# Residue replacements in a helical minibinder against a Vibrio flagellar rod protein domain

## Target and starting design

The site contains a single aromatic side chain, a phenylalanine in a loop, surrounded mostly by helices rich in leucine, isoleucine and methionine, with charged residues around them. It belongs to the flagellar basal body rod protein N-terminal domain-containing protein from Vibrio. The basal body anchors the bacterial flagellum in the cell envelope.

Target sequence: MIDEITTRLLVLSMDMQQYKQQVTAVNVANVNTAGYTAKTVNFDTVLESLSQSHTRTELMQRIGAYQGERIEDLADVRDNHKHQSVKLDEEVLASSQAAGKYQTMAELLNRRLGLVRMGIKG

Starting binder sequence, 69 residues: MSESERKAAEKRFVRLLVSLAKELVERVAKDPSLDEEEKRERRRVIIETFAVIAEFFGPDGRSRFRALL

The predicted pose of the binder on its target:
């Protein structure tokens, strides 16, 4: 159970990171689109829900409710009125940061799966 | 949600992650099939995994996680 919770949290975090990267890509694609305001993404709804857990069982239940859900349905997407237009250098940086964080999470997931498989052999 | 409410949610979530991390680290420490190098590597992977998850929800999450661990 503990290993399962960690894996699910990591996978959920990776999905959220990937979606942030997708939104950044849409912003870049619209750098020359008149009237387009860059979008920002947060997952505050997910944070609020998970943070209310008092037990491992409760946390697993809350995480389980997200299985099968599309990640975009969990996201809070808003216009970035701080920037009325797309700022390419900021979007490129955000995309690079999201990709790097995703890669770190993917490496950790692979190492975690290796540790579980060692336990299965033993 | 307000900044204050978000900060409170981040703290609650980090404390939950610390609790989970401590349980996993303890299980590794008690595993007789693992030598000291394997225990050290598994502990490192566990701690970094939860630190990265904590950081996702807030820029202070990694440092807060490590301070409470």
């Amino acid at each position: 159970m503990i290993d399962e919770i960690t894996t699910r949290l990591l996978v959920l975090s990776m999905d959220m990171q990937q979606y942030k990267q997708q939104v950044t890509a849409v912003n870049v694609a619209n750098v020359n689109t008149a009237g387009y305001t860059a979008k920002t993404v947060n997952f505050d709804t997910v944070l609020e829900s998970l943070s209310q857990s008092h037990t491992r069982t409760e946390l697993m239940q809350r995480i389980g409710a997200y299985q099968g859900e599309r990640i975009e349905d969990l996201a809070d997407v808003r216009d970035n009125h701080k920037h009325q237009s797309v700022k390419l250098d900021e979007e490129v940086l955000a995309s690079s940061q999201a990709a790097g964080k995703y890669q770190t999470m993917a490496e950790l997931l692979n190492r975690r799966l290796g540790l579980v498989r060692m336990g299965i052999k033993g | 949600m307000s900044e204050s409410e978000r900060k409170a949610a981040e703290k609650r979530f980090v404390r939950l992650l610390v609790s989970l991390a401590k349980e996993l680290v303890e299980r590794v420490a008690k595993d007789p099939s693992l030598d000291e190098e394997e225990k050290r590597e598994r502990r490192r992977v566990i701690i970094e995994t939860f630190a990265v998850i904590a950081e996702f929800f807030g820029p202070d999450g990694r440092s807060r996680f490590r301070a409470l661990l």

The structures and rankings described here are all a prediction model's view of the interface; none was measured in a laboratory.

The target's lone aromatic is Phe43. In the starting model, binder Phe56 on helix 2 reached it, along with target Met16, Gln17, Lys20 and Met105. Nearby on the same helix, binder Ile53 met target Leu9 and Leu10, and binder Phe57 met target Met16, Val46 and Leu47. Helix 1 supplied binder Phe13, against target Leu47, Leu50 and Ser51, and two charged contacts: binder Arg6 with target Asp44, and binder Glu23 with target Arg56. Each variant below carried one replacement and was compared with the best design so far, which at the outset was the starting design.

## 1. F56I

The first replacement, F56I, exchanged the large aromatic on helix 2 for a smaller aliphatic side chain. Computed binding stayed about level, so the starting design was kept. Phe56 had touched target Met16, Gln17, Lys20, Phe43 and Met105, whereas Ile56 touched only target Ser13. Binder Phe57 picked up a contact with target Phe43, which may have offset part of that loss.

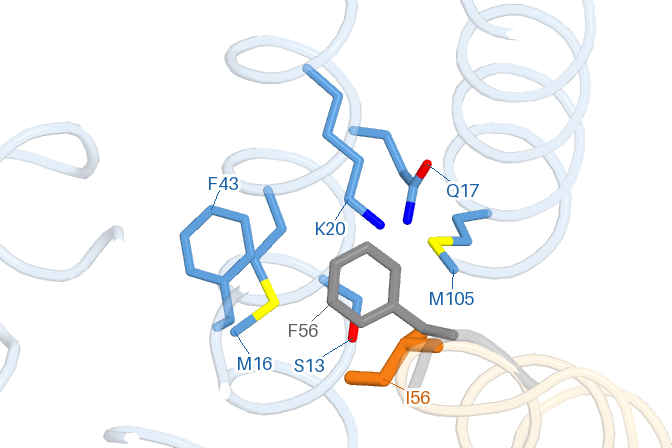
F56I, shown with target residues Ser13, Met16, Gln17, Lys20, Phe43 and Met105; the old side chain is gray, the new one orange and the target's residues blue. Throughout, dashed lines are the polar contacts of just the one model drawn; the text follows the consensus of the predictions, so the two can differ.

## 2. T49I

T49I placed a larger, fully hydrophobic side chain in the middle of helix 2. The modelled interface improved, and this variant became the best design so far. Thr49 had met target Thr6 and Leu10. Ile49 kept Leu10, gave up Thr6, and gained target Leu108 and Arg112. The likely reason is that a greasier side chain suits a spot lined by two leucines better than threonine's hydroxyl does.

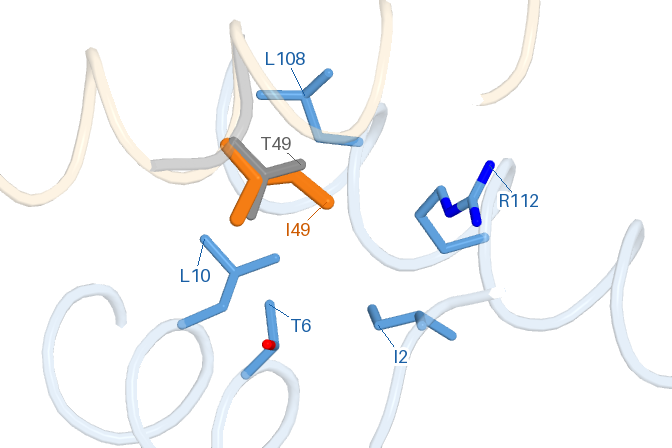
T49I, shown with target residues Ile2, Thr6, Leu10, Leu108 and Arg112.

## 3. I53D

With Ile49 in place, I53D put an acidic side chain one helical turn further along. The variant ranked far worse and was dropped. Ile53 had lain against target Leu9 and Leu10; Asp53 kept only Leu9 and formed a hydrogen bond with target Ser13. That bond probably could not repay the cost of burying a negative charge beside leucines. Contacts also shifted on helix 1, where binder Arg12 lost its hydrogen bond to target Ser51.

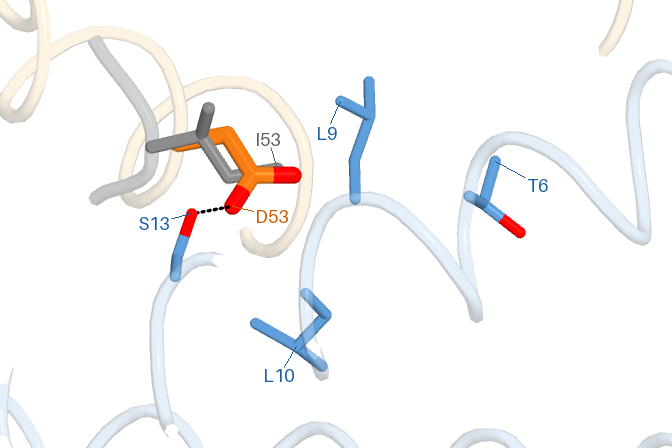
I53D, shown with target residues Thr6, Leu9, Leu10 and Ser13.

## 4. R44Q

R44Q removed a positive charge from helix 2 that sat close to another positive charge, target Arg111. Computed binding was about the same, and the best design so far did not change. Gln44 made no lasting contact with the target. Relief from the like-charge pairing may have been cancelled by a loss next door, since binder Glu41 no longer formed its salt bridge with target Arg111.

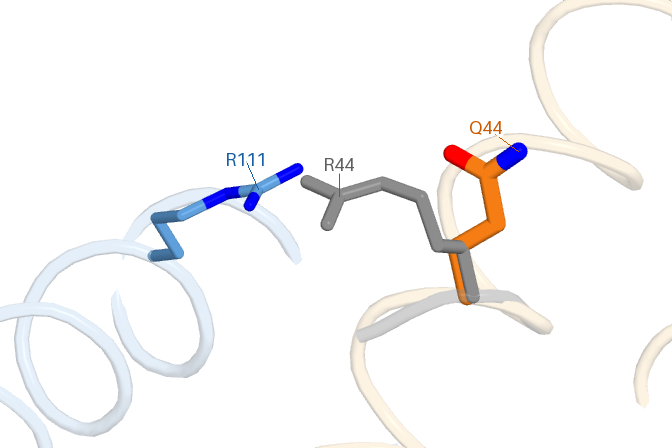
R44Q, shown with target residue Arg111.

## 5. E23D

On helix 1, E23D shortened an acidic side chain while keeping its charge. The ranking hardly moved, and the replacement was not carried forward. Glu23 had both touched target Arg56 and formed a salt bridge with it. Asp23 retained the salt bridge but not the wider contact. Keeping the negative charge opposite arginine plausibly explains why so little changed.

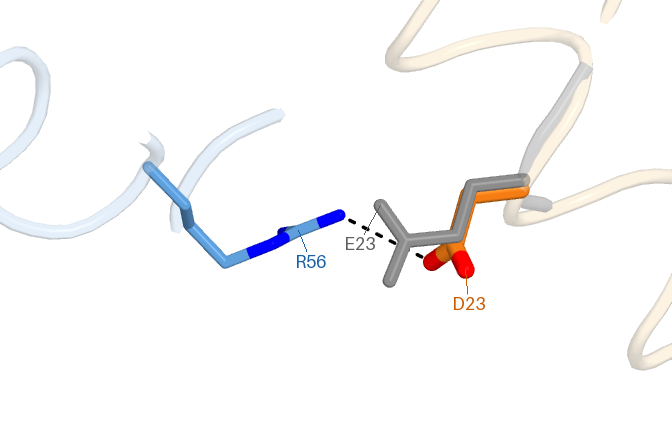
E23D, shown with target residue Arg56.

## 6. I53M

I53M returned to the position facing target Leu9 and Leu10, this time with a flexible hydrophobic side chain. It was nonetheless predicted to diminish binding by a large margin, and Ile53 was retained. Met53 still touched both leucines, so its direct contacts do not account for the drop. Elsewhere, binder Phe13 lost target Ser51, binder Phe56 lost target Lys20, and the salt bridge from binder Glu41 to target Arg111 disappeared. Together with I53D, the result suggests that hydrophobic character alone is not enough here.

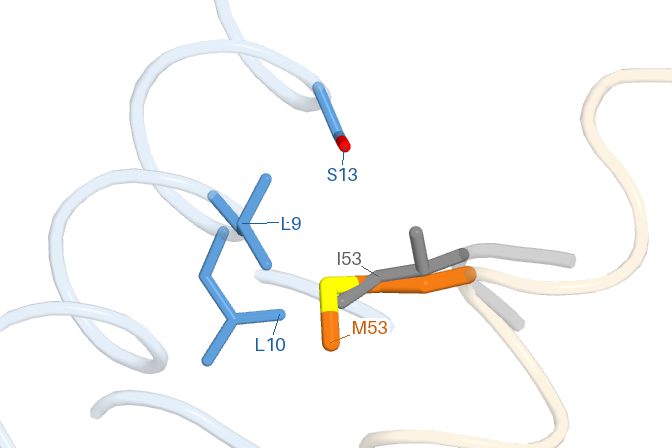
I53M, shown with target residues Leu9, Leu10 and Ser13.

## 7. F56Y

F56Y kept the aromatic ring near target Phe43 and added a hydroxyl group. The modelled interface deteriorated sharply, so the best design so far still carried Phe56. Tyr56 touched the same four target residues as Phe56 had: Met16, Gln17, Lys20 and Phe43. The added polarity may be unwelcome in this setting, but the contacts do not show it. The salt bridge between binder Glu41 and target Arg111 was also lost, as it had been in R44Q, where the ranking held.

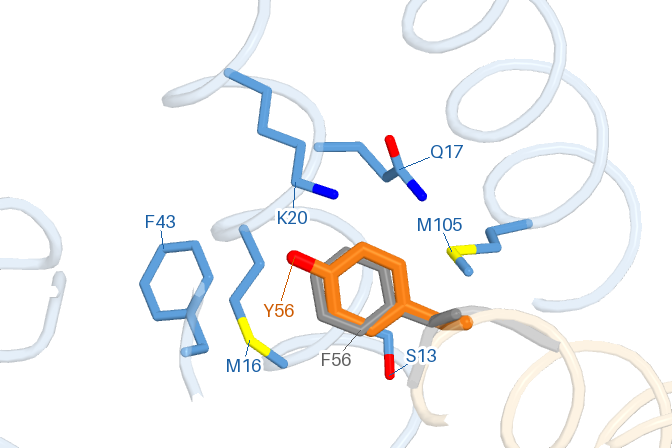
F56Y, shown with target residues Ser13, Met16, Gln17, Lys20, Phe43 and Met105.

## 8. R42Q

R42Q replaced a charged side chain near the start of helix 2 with a neutral, polar one. Computed binding neither rose nor fell appreciably, and Arg42 stayed. Arg42 had touched target Met1 and Leu115, with a hydrogen bond to the backbone of Leu115. Gln42 still touched Leu115, but its hydrogen bond went to the backbone of target Met1 instead. One polar contact thus took the place of another, which fits the level result.

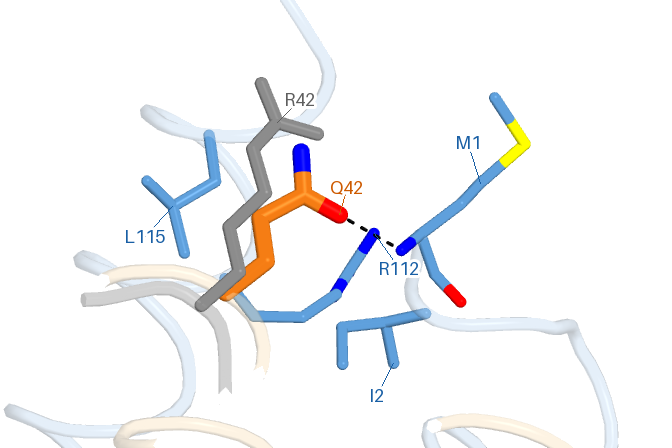
R42Q, shown with target residues Met1, Ile2, Arg112 and Leu115.

## 9. L20V

L20V trimmed a hydrophobic side chain on helix 1. The variant ranked about level with the best design so far, which was left as it was. Leu20 had rested against target Arg56; Val20 did so too and added target Ile5. On helix 2, binder Ile53 lost target Leu10 while binder Phe50 gained target Leu9. The smaller side chain apparently still sufficed at this position.

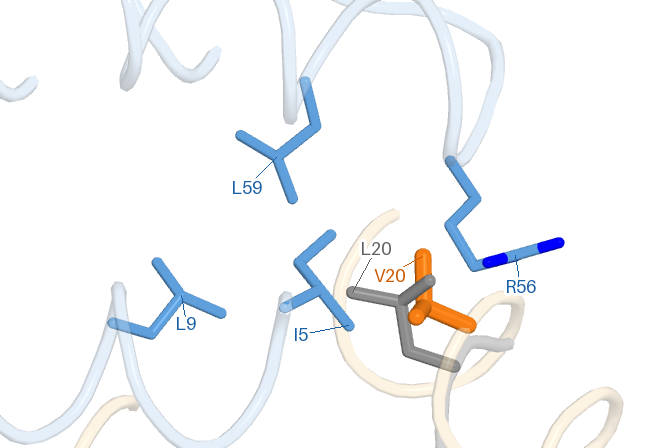
L20V, shown with target residues Ile5, Leu9, Arg56 and Leu59.

## 10. F56I

F56I was modelled again, now beside Ile49 rather than the original Thr49. Once more the predicted ranking was about the same, and Phe56 was kept. Phe56 had touched target Met16, Gln17, Lys20 and Phe43. Ile56 held on to Gln17 and added Ser13, Lys101 and Met105, but no longer reached Phe43. The exchange of contacts was fairly even, in keeping with the flat outcome.

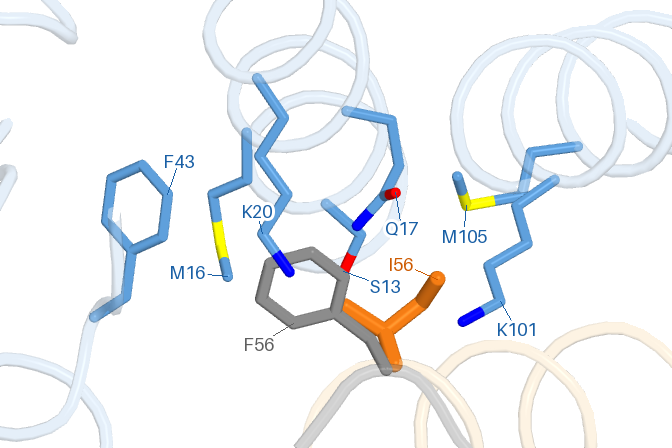
F56I, shown with target residues Ser13, Met16, Gln17, Lys20, Phe43, Lys101 and Met105.

## 11. R6Y

R6Y exchanged a positively charged side chain near the start of helix 1 for an aromatic one. Computed binding went down steeply, and the replacement was rejected. Arg6 had lain against target Asp44. Tyr6 kept that contact and added target Leu47, so contact was not what went missing. A more likely cause is the loss of a positive charge beside the acidic Asp44.

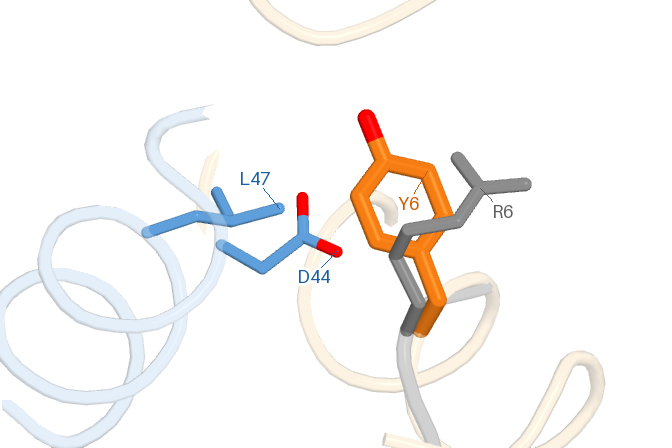
R6Y, shown with target residues Asp44 and Leu47.

## 12. V52S

V52S introduced a small, polar side chain on helix 2. The prediction was essentially unchanged, and Val52 remained. Val52 had touched target Met105 and Leu108, while Ser52 touched only Met105. Losing one hydrophobic contact here seems to have cost little, perhaps because neighboring Ile49 also covered Leu108.

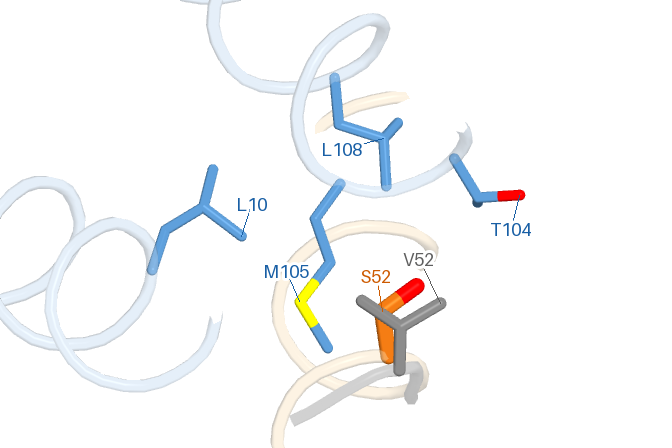
V52S, shown with target residues Leu10, Thr104, Met105 and Leu108.

## 13. L24F

L24F enlarged a hydrophobic side chain on helix 1. The variant ranked worse, and Leu24 was kept. Leu24 had met target Asp3 and Thr6; Phe24 met Ile5 and Thr6. The number of neighbors was unchanged, so the contacts do not explain the decline, though the bulk of the ring may have fitted poorly.

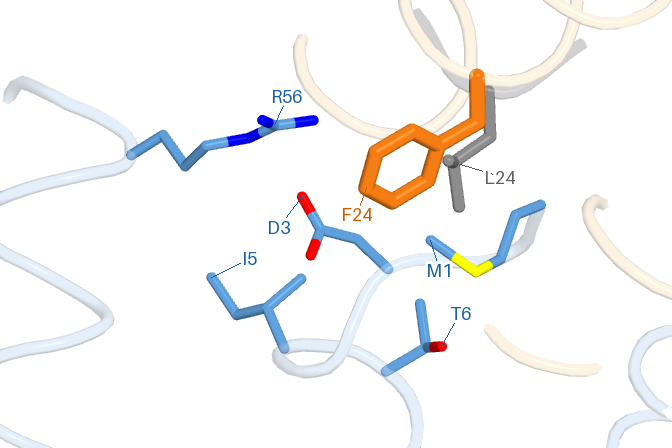
L24F, shown with target residues Met1, Asp3, Ile5, Thr6 and Arg56.

## 14. I46Q

I46Q put a polar side chain on helix 2 at a position that had no lasting contact with the target. It was predicted to boost binding, and the best design so far now carried both T49I and I46Q. Gln46 touched target Thr6 and formed a hydrogen bond with it. Binder Ile49 also regained contact with Thr6, and binder Glu23 and Leu24 both reached target Ile2. The gain probably reflects a polar partner for Thr6 where isoleucine had offered none.

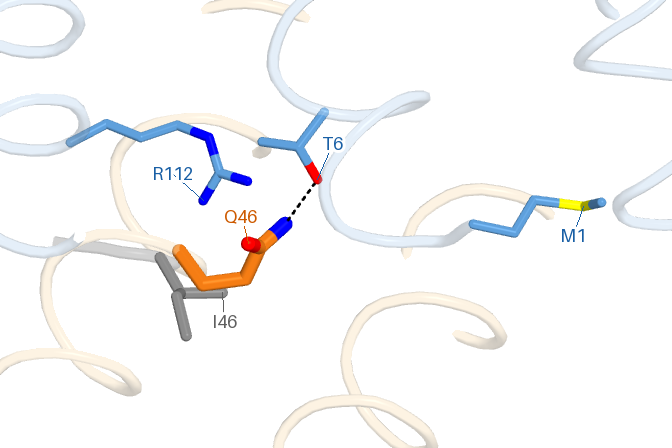
I46Q, shown with target residues Met1, Thr6 and Arg112.

## 15. F56I

F56I was tried in this newer background, with Ile49 and Gln46 both present. This time the variant ranked worse, and Phe56 stayed. Phe56 had spanned target Met16, Gln17, Lys20, Phe43 and Met105; Ile56 kept Met105 and added only Ser13. The smaller side chain covered less of the site, but the same was true in the first variant, where the ranking held. The effect therefore appears to depend on the rest of the design.

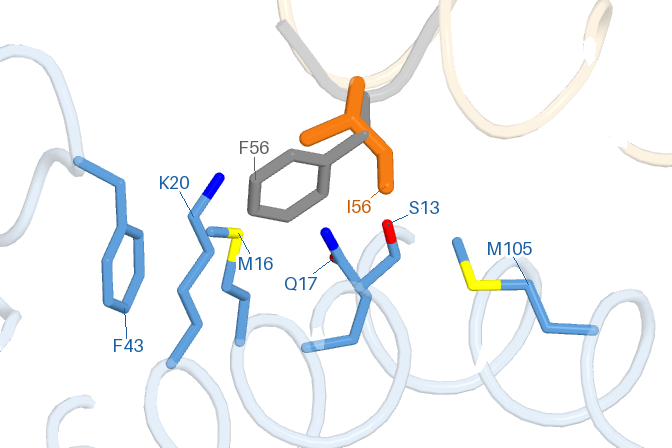
F56I, shown with target residues Ser13, Met16, Gln17, Lys20, Phe43 and Met105.

## 16. I49F

I49F substituted an aromatic ring for the isoleucine in the middle of helix 2. The modelled interface became far worse, and the replacement was not adopted. Phe49 kept every contact of Ile49, namely target Thr6, Leu10, Leu108 and Arg112, and added Leu109. Its neighbor changed, however: binder Gln46 left Thr6 and formed hydrogen bonds with target Asp3 and Arg112. The larger ring may have displaced Gln46 from its earlier partner.

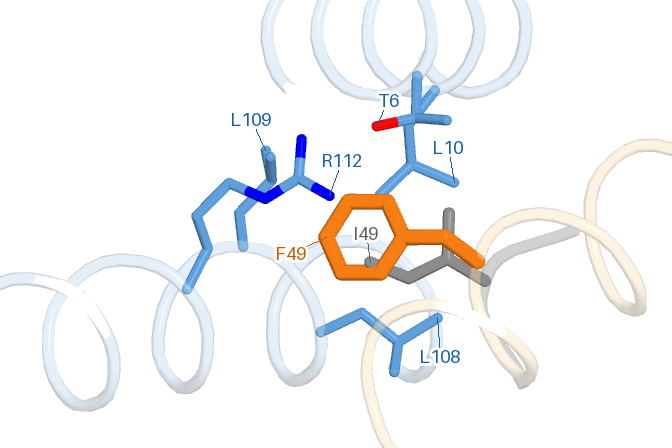
I49F, shown with target residues Thr6, Leu10, Leu108, Leu109 and Arg112.

## Best design overall

The best design overall carried two replacements, T49I and I46Q. It ranked far better than the starting design, and the model was confident in its predicted interface.

Final binder sequence: MSESERKAAEKRFVRLLVSLAKELVERVAKDPSLDEEEKRERRRVQIEIFAVIAEFFGPDGRSRFRALL

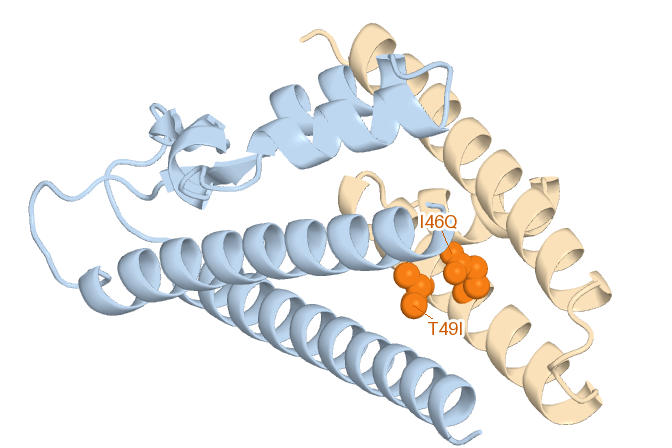
The whole final complex, with the target in pale blue, the binder in pale orange, and the side chains that differ from the start as orange spheres.

## What this target wants from a binder

The predictions favor a helix 2 that presents hydrophobic side chains to the target's leucines and methionines, with a polar residue placed where it can meet Thr6. At binder position 49, facing target Leu10 and Leu108, isoleucine ranked above both threonine and phenylalanine, which points to a medium-sized aliphatic side chain. At position 46, glutamine was favored over isoleucine, and its hydrogen bond to target Thr6 is the likeliest reason.

Position 53, against target Leu9 and Leu10, was the least forgiving. Isoleucine was strongly preferred to aspartate and also to methionine, so an acidic residue is best avoided and even a hydrophobic swap carries risk. At position 56, near target Phe43, phenylalanine is the safest choice. Tyrosine ranked far worse, while isoleucine was level in two backgrounds and worse in the third.

On helix 1, the predictions favor arginine at position 6, beside target Asp44, over tyrosine, and leucine at position 24 over phenylalanine. An acidic residue at position 23 suits target Arg56: glutamate and aspartate ranked alike, though no neutral residue was tested there.

Other positions gave more latitude. Valine for Leu20, glutamine for Arg42 or Arg44, and serine for Val52 each left the ranking about level when made alone; their combinations were not tested. Binder Phe13 and Phe57 make several hydrophobic contacts in the final model, but neither was varied, so their importance remains an inference.